# Side-chain replacements in a minibinder against a lysozyme inhibitor

The target is the inhibitor of vertebrate lysozyme from Gluconacetobacter.

Target sequence: MMPFVPGSIRRLPACVLIAALACLTMARAHAAGQPQTADLLLEAPYRQAYVAMQRFPDWIRRGRATSAPSSQVTMDGQTYIVGHLCQPHDCGNNQLDIVFAPGGRAAWGLLHTRTDESHPFLQSWLGAPDEKMQALLLRAYAAGNPESR

Starting binder: MKQFYDEDGDIVALVYEYDGELIIDAYQRVGDGDTGDFRPVGEINLDRKTIEIVPLSKEELIKLLKFFVKVIEKL

The two are predicted to dock like this:
Amino acid sequence: MMPFVPGSIRRLPACVLIAALACLTMARAHAAGQPQTADLLLEAPYRQAYVAMQRFPDWIRRGRATSAPSSQVTMDGQTYIVGHLCQPHDCGNNQLDIVFAPGGRAAWGLLHTRTDESHPFLQSWLGAPDEKMQALLLRAYAAGNPESR
Amino acid sequence: MKQFYDEDGDIVALVYEYDGELIIDAYQRVGDGDTGDFRPVGEINLDRKTIEIVPLSKEELIKLLKFFVKVIEKL
């Protein structure tokens, strides 16, 4: 009595494999649709604007900041990118919100830093943002810090 | 981390360690005192032995340098 059927490889139909790959690529594209703030700084225009915007504190220069996903905002028919970085292991006390102009032509920042939770934040504008950029940066901060209200 | 104010409350220094280096960041108050707005004006890294200062008037620079000396003396 030999119930064994030797090694017939039953391949999935080519249509099923193609559809599965298409689903995986769509899902992958969705997940990669919001680049990390830190990944933007790997691209020369964005890195150059970022460096021009700020000189210190040192933790934002060394590229080891904790990074959040970026987002997009359309203003006056132009796409701006909003980003967020914080100091590793002390993100509650040391945060940077960033707005990049289209194509990384310029950057503006809002720095919130304090010694600890018993001190008020020092709020610092980087890159001389105008009132529209300041409002965008304040909204970015409030979105990440709902108790700031 | 430690926090110091100059005599007028116009400059705040934050002293902290980052990657094992002792750093002093100075922030100058801007606009009305009620907004709490500041701008970074200088940084000392005591381990790398560096100082960076933004463009300041002569009076502002003297005030900042005197304040840095006072902060360092307390460390």

Every complex here is a computed model, and every binding outcome is a prediction rather than a measurement.

## Trial 1

F38M and E43Y alter the binder's fourth strand. Phe38 rests on target Leu122, while Glu43 lies against target Phe56 and Asp58 and forms a salt bridge with Arg61.

The variant ranks below the starting design, which remains the current lead. Met38 keeps its predecessor's contacts, and Tyr43 hydrogen-bonds to target Asp58 but gives up the salt bridge. Either replacement could be responsible.

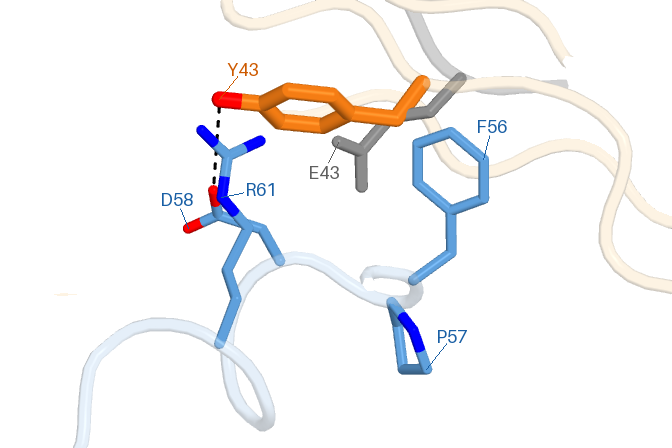
E43Y beside target Phe56, Asp58 and Arg61, with the old side chain gray, the new one orange and the target blue. Here and below, any dashes link polar atoms that lie close in one sampled model; the text follows the consensus of the predictions, so the two can differ.

## Trial 2

L14D, E21L, I23F and R48H arrive together. Binder Leu14 contacts target Thr113 and Leu122, and Ile23 touches target Asp58. Glu21 pairs with target Arg62, which also has binder Arg48 nearby.

This is a poorer predicted binder. Asp14 hydrogen-bonds to target Thr113 but leaves Leu122, and Leu21 cannot form a salt bridge. Those losses may outweigh any relief from removing Arg48's positive charge.

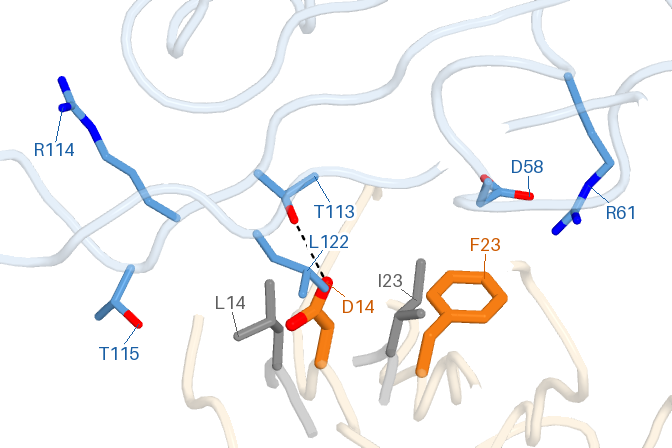
L14D and I23F with target Asp58, Thr113 and Leu122.

## Trial 3

The replacements are M1R, Y18N, I23Y and F38L. Binder Met1 touches target Thr115, Tyr18 meets Trp59 and Gln87, Ile23 meets Asp58, and Phe38 covers Leu122.

The ranking is about level, so the current lead stays. Asn18 and Tyr23 both hydrogen-bond to target Asp58, and Leu38 still covers Leu122. The new bonds may offset the loss of Tyr18's ring.

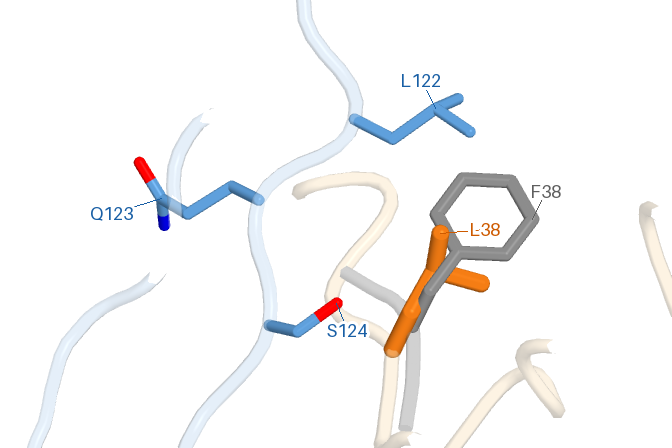
F38L beside target Leu122, Gln123 and Ser124.

## Trial 4

Q3Y changes a first-strand glutamine that hydrogen-bonds to target Thr115 and lies against His119.

The design is predicted to bind worse. Tyr3 touches both target residues and bonds to the backbone of Thr115, so the contacts offer no clear explanation.

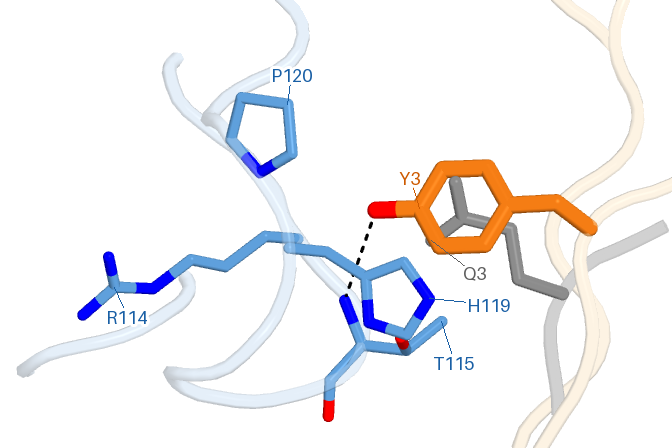
Q3Y near target Thr115 and His119.

## Trial 5

I23G removes a third-strand side chain that sits against target Asp58.

The variant ranks higher and becomes the current lead. Gly23 makes no lasting contact, but binder Tyr16 now reaches target Asp58 and binder Tyr18 reaches Arg62. Removing a greasy group from beside a carboxylate may give these tyrosines room to settle.

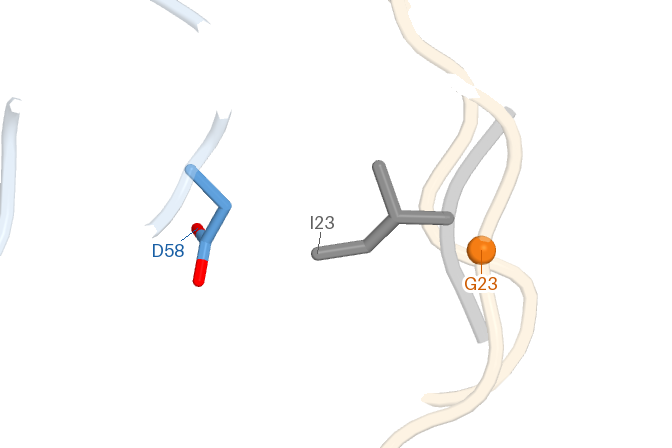
I23G opposite target Asp58.

## Trial 6

This trial combines K2R, Q3K, D19L and E43D. Binder Lys2 grazes target Thr115, and Gln3 hydrogen-bonds to it. The loop residue Asp19 forms salt bridges with target Arg62 and Arg64, as Glu43 does with Arg61.

The result is a better predicted binder, and all four replacements carry forward. Leu19 lies against target Arg62, and Asp43 keeps its salt bridge, while Arg2 and Lys3 make little or no contact. Leucine may suit the nonpolar stem of arginine, though no replacement can be credited alone.

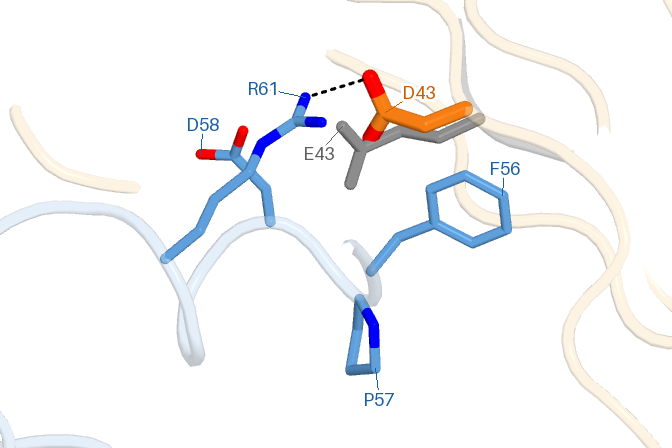
E43D among target Phe56, Asp58 and Arg61.

## Trial 7

L19E puts an acid back in the binder loop, where leucine rests on target Arg62.

It scores below the current lead. Glu19 forms salt bridges with target Arg62 and Arg64, but binder Tyr18 loses touch with Trp59 and Gln87. Charge pairs must compete with water and may not repay that lost packing.

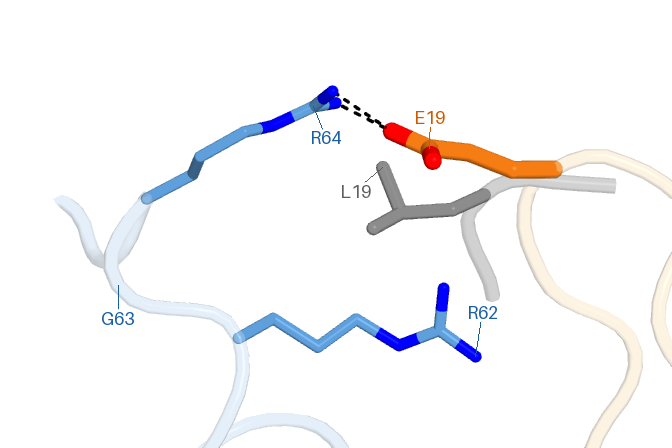
L19E near target Arg62 and Arg64.

## Trial 8

D37L replaces a binder loop aspartate whose backbone hydrogen-bonds to that of target Gln123.

Predicted binding is far worse. Leu37 touches target Gln123 and Trp125, but that backbone bond disappears, and binder Leu14 comes away from target Leu122. Aspartate may support a loop shape that keeps the neighboring contacts aligned.

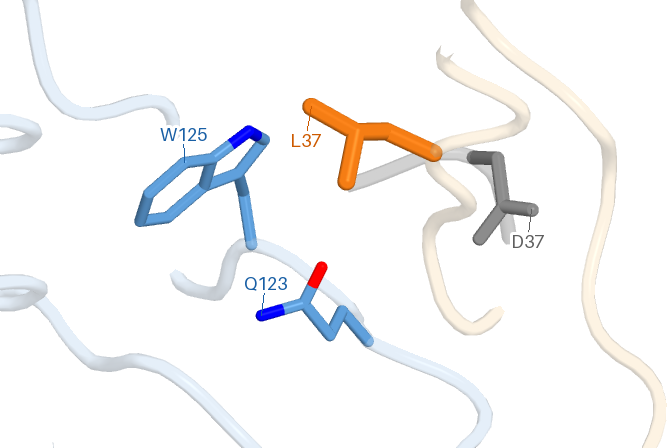
D37L beside target Gln123 and Trp125.

## Trial 9

Y18M, Y27I, D37T and P40L span the interface. Binder Tyr18 contacts target Trp59, Arg62 and Gln87, and Tyr27 covers Leu111, Thr113 and Leu122. Asp37 bonds to the target backbone at Gln123, while Pro40 sits among Gln54, Phe56, Ser124 and Leu126.

The variant ranks far lower, and its placement on the target is too uncertain to read contacts from. Disturbing several anchors at once is a plausible cause, but their contributions cannot be separated.

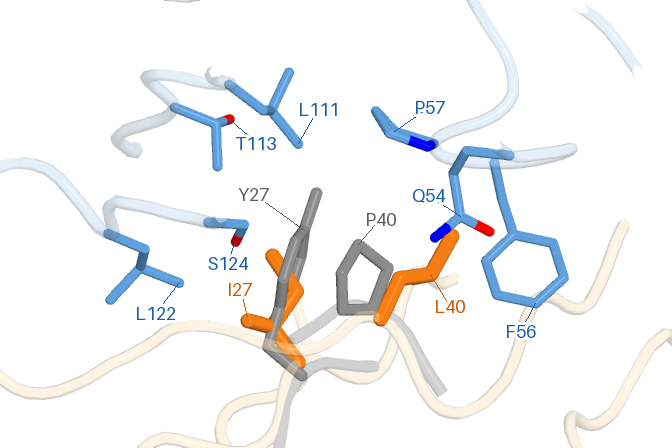
P40L and Y27I laid onto the earlier design's pose, near target Phe56, Leu111, Thr113 and Leu122.

## Trial 10

K3Q and D43T revisit two binder positions. Lys3 only brushes target Thr115 and His119. Asp43 touches target Phe56 and pairs with Arg61, but sits near the like-charged Asp58.

The pair scores above the current lead and takes its place. Gln3 regains its bond to target Thr115 and its contact with His119. Thr43 keeps Phe56, shedding both the salt bridge and the repulsion, and binder Tyr16 now hydrogen-bonds to Asp58. Either replacement, or both, may account for the gain.

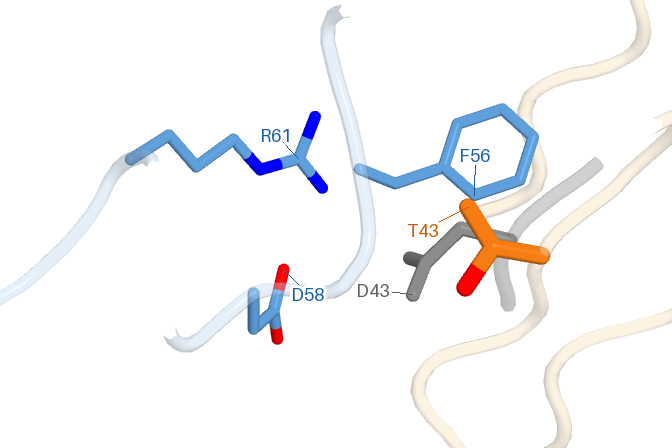
D43T with target Phe56, Asp58 and Arg61.

## Trial 11

D25W and E52D change binder Asp25, which touches target Pro57, and Glu52, which forms salt bridges with target Arg55 and Arg61.

This is a much poorer predicted binder. Asp52 retains the salt bridges and Trp25 adds contact with target Trp59, yet binder Tyr18 and Leu19 both lose Arg62. The bulky indole may push that loop away.

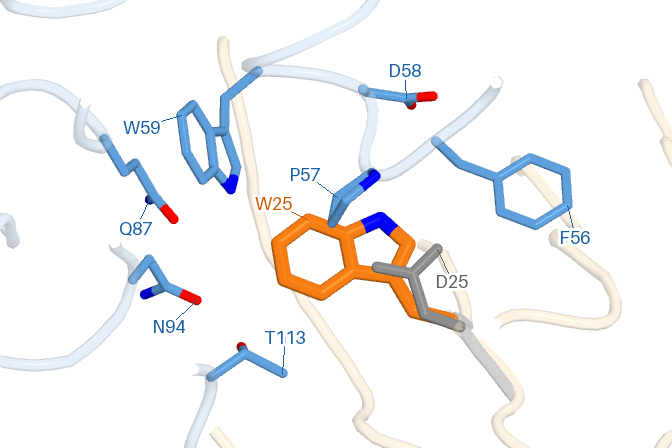
D25W near target Pro57 and Trp59.

## Trial 12

N45H replaces a fourth-strand asparagine that hydrogen-bonds to target Asp58.

The design falls far down the ranking. His45 hardly reaches target Asp58, and binder Tyr16 also loses its bond there, although binder Arg48 gains a salt bridge. The compact amide seems to fit this hydrogen-bonding arrangement better than a ring.

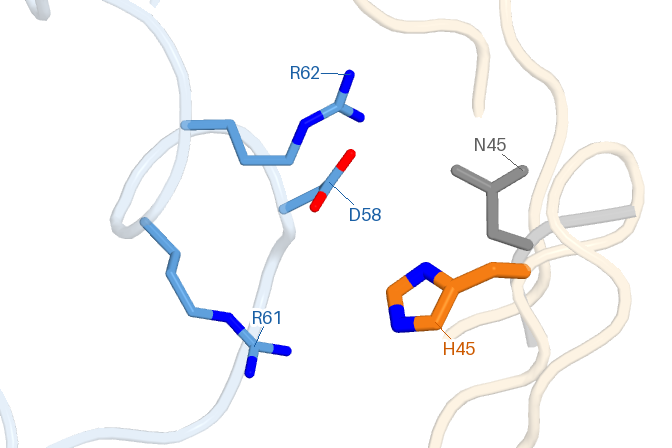
N45H near target Asp58, Arg61 and Arg62.

## Trial 13

F38S shrinks the binder residue that covers target Leu122 and bonds through its backbone to Gln123 and Ser124.

It is predicted to bind worse. Ser38 keeps the backbone bonds and adds side-chain bonds, but no longer touches target Leu122. Polar contacts apparently cannot make up for that nonpolar cover.

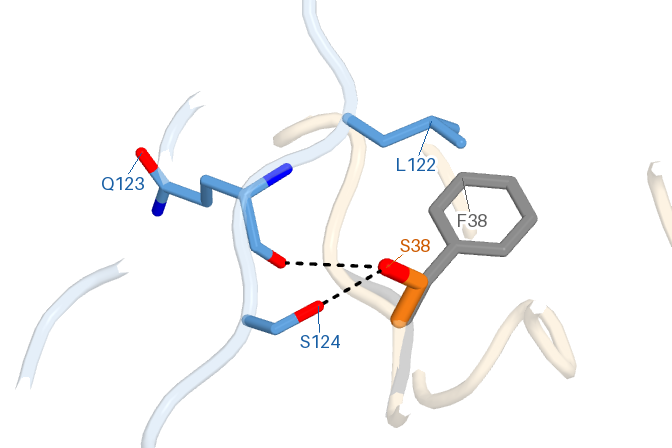
F38S beside target Leu122, Gln123 and Ser124.

## Trial 14

V12L, L19V, E21L and F38M affect two patches. Binder Val12 and Phe38 touch target Leu122, while Leu19 and Glu21 engage target Arg62.

The combination scores far below the current lead. Leu12 and Met38 still reach target Leu122, but neither Val19 nor Leu21 holds any steady contact. Releasing Arg62 is a likely contributor.

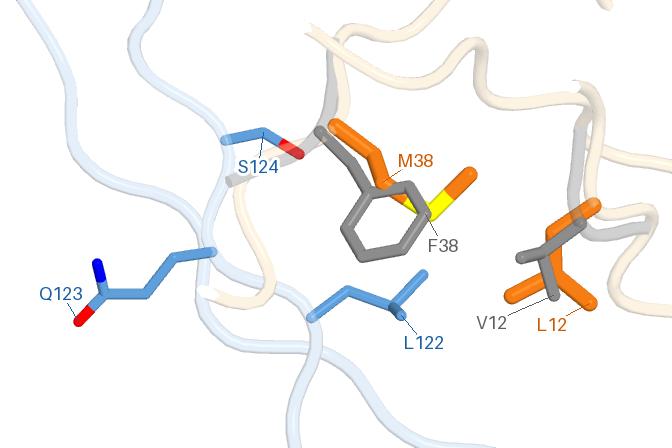
F38M and V12L around target Leu122.

## Trial 15

Y16L and V41S replace binder Tyr16, which rests on and hydrogen-bonds to target Asp58, and Val41, which only skims target Phe56.

The variant ranks much lower. Ser41 remains marginal, while Leu16 has no hydroxyl to offer and loses contact altogether. The missing tyrosine is the likelier cause, though it is not tested alone.

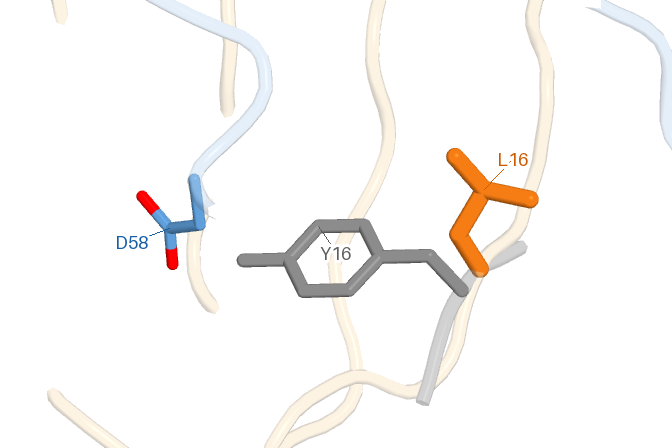
Y16L opposite target Asp58.

## Trial 16

L14Y enlarges a second-strand leucine nestled against target Thr113, Arg114 and Leu122.

The outcome is a far poorer predicted binder. Tyr14 keeps target Thr113 and Leu122, but binder Tyr27 loses Thr113 and binder Gln3 loses His119. The ring probably crowds a site that leucine already fills.

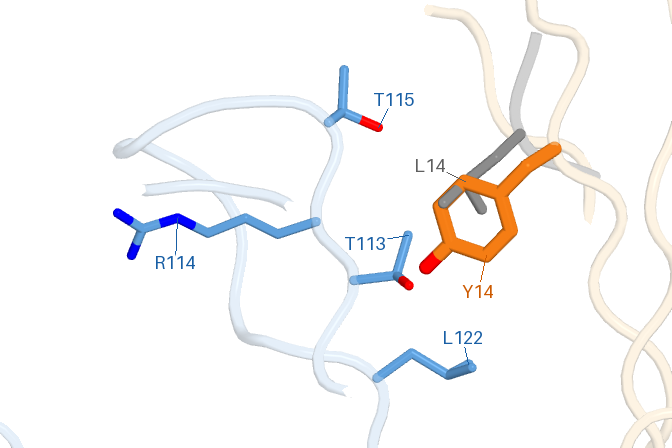
L14Y among target Thr113, Arg114 and Leu122.

## Trial 17

E21K reverses the charge of a third-strand glutamate that pairs with target Arg62 and lies near target Asp58.

The design is predicted to bind far worse. Lys21 finds no stable partner, and binder Tyr18 loses several contacts, including its bond to the backbone of target Arg62. The salt bridge seems to matter more than the repulsion from Asp58.

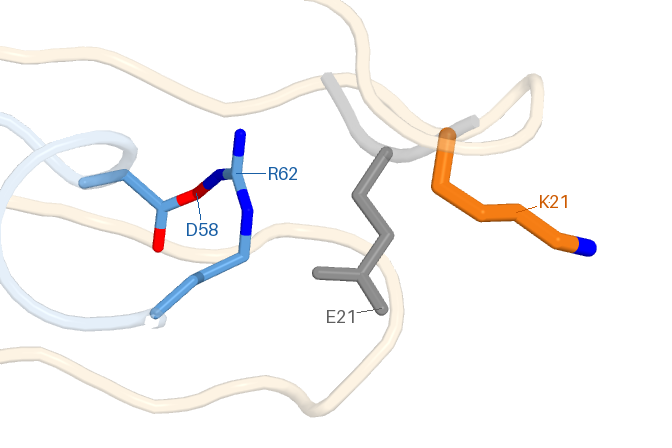
E21K near target Asp58 and Arg62.

## Trial 18

V41T swaps a methyl for a hydroxyl on a binder residue at the fringe of target Phe56.

The ranking is essentially unchanged, and the current lead stands. Thr41 makes the same faint contact, as might be expected of a similarly shaped residue at the edge.

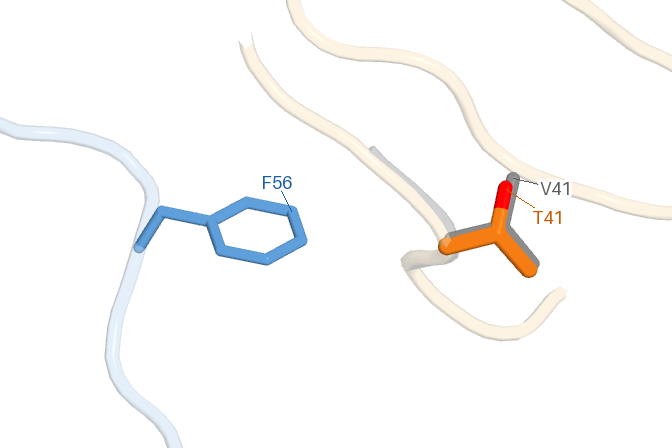
V41T near target Phe56.

## Trial 19

L19F places an aromatic ring where the binder's loop leucine lies along target Arg62.

It ranks far below the current lead. Phe19 contacts target Arg64 instead, while binder Tyr16 and Tyr18 lose their hydrogen bonds to Asp58 and Arg62, respectively. The larger side chain may shift the loop out of position.

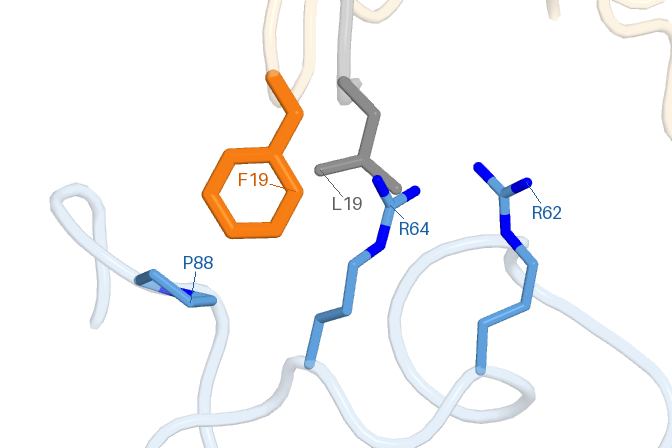
L19F near target Arg62 and Arg64.

## The best design

The design from trial 10 is the best overall and ranks far above the start, with a confidently modeled interface. It carries K2R, D19L, I23G and E43T, with position 3 back at glutamine.

Final binder: MRQFYDEDGDIVALVYEYLGELGIDAYQRVGDGDTGDFRPVGTINLDRKTIEIVPLSKEELIKLLKFFVKVIEKL

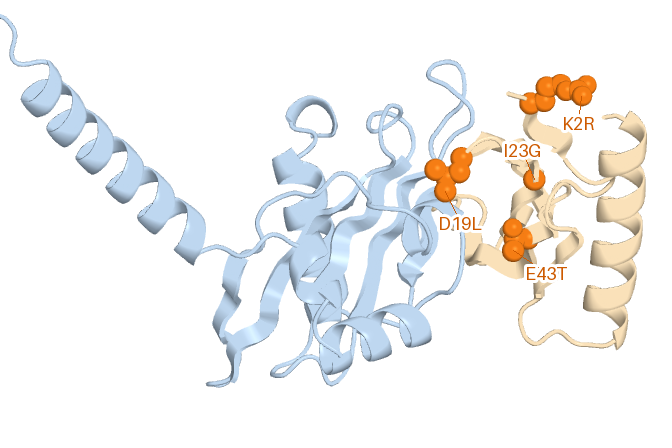
The final complex, with the target pale blue, the binder pale orange and side chains that differ from the start as orange spheres.

## What this target wants

Around target Thr113 and Leu122, the predictions favor snug nonpolar packing, supplied by binder Val12, Leu14, Tyr27 and Phe38. They disfavor tyrosine at 14 and serine at 38. Binder Asp37 and the backbone of Phe38 hold the target strand from Gln123 to Trp125, and leucine is a poor substitute at 37. Glutamine is favored over tyrosine at 3, beside target Thr115 and His119.

Around target Asp58, the models favor hydrogen-bond donors at binder Tyr16 and Asn45, with glycine leaving space at 23. Binder Thr43 and Pro40 cover target Phe56, and Glu52 pairs with Arg55 and Arg61, though none of these is tested alone. Target Arg62 is best served by packing from binder Tyr18 and Leu19 together with a negative charge at 21.

The predictions argue against lysine at binder position 21, histidine at 45, glutamate or phenylalanine at 19, and probably tryptophan at 25. A new salt bridge or a larger side chain tends to be disfavored when it costs neighboring residues their contacts.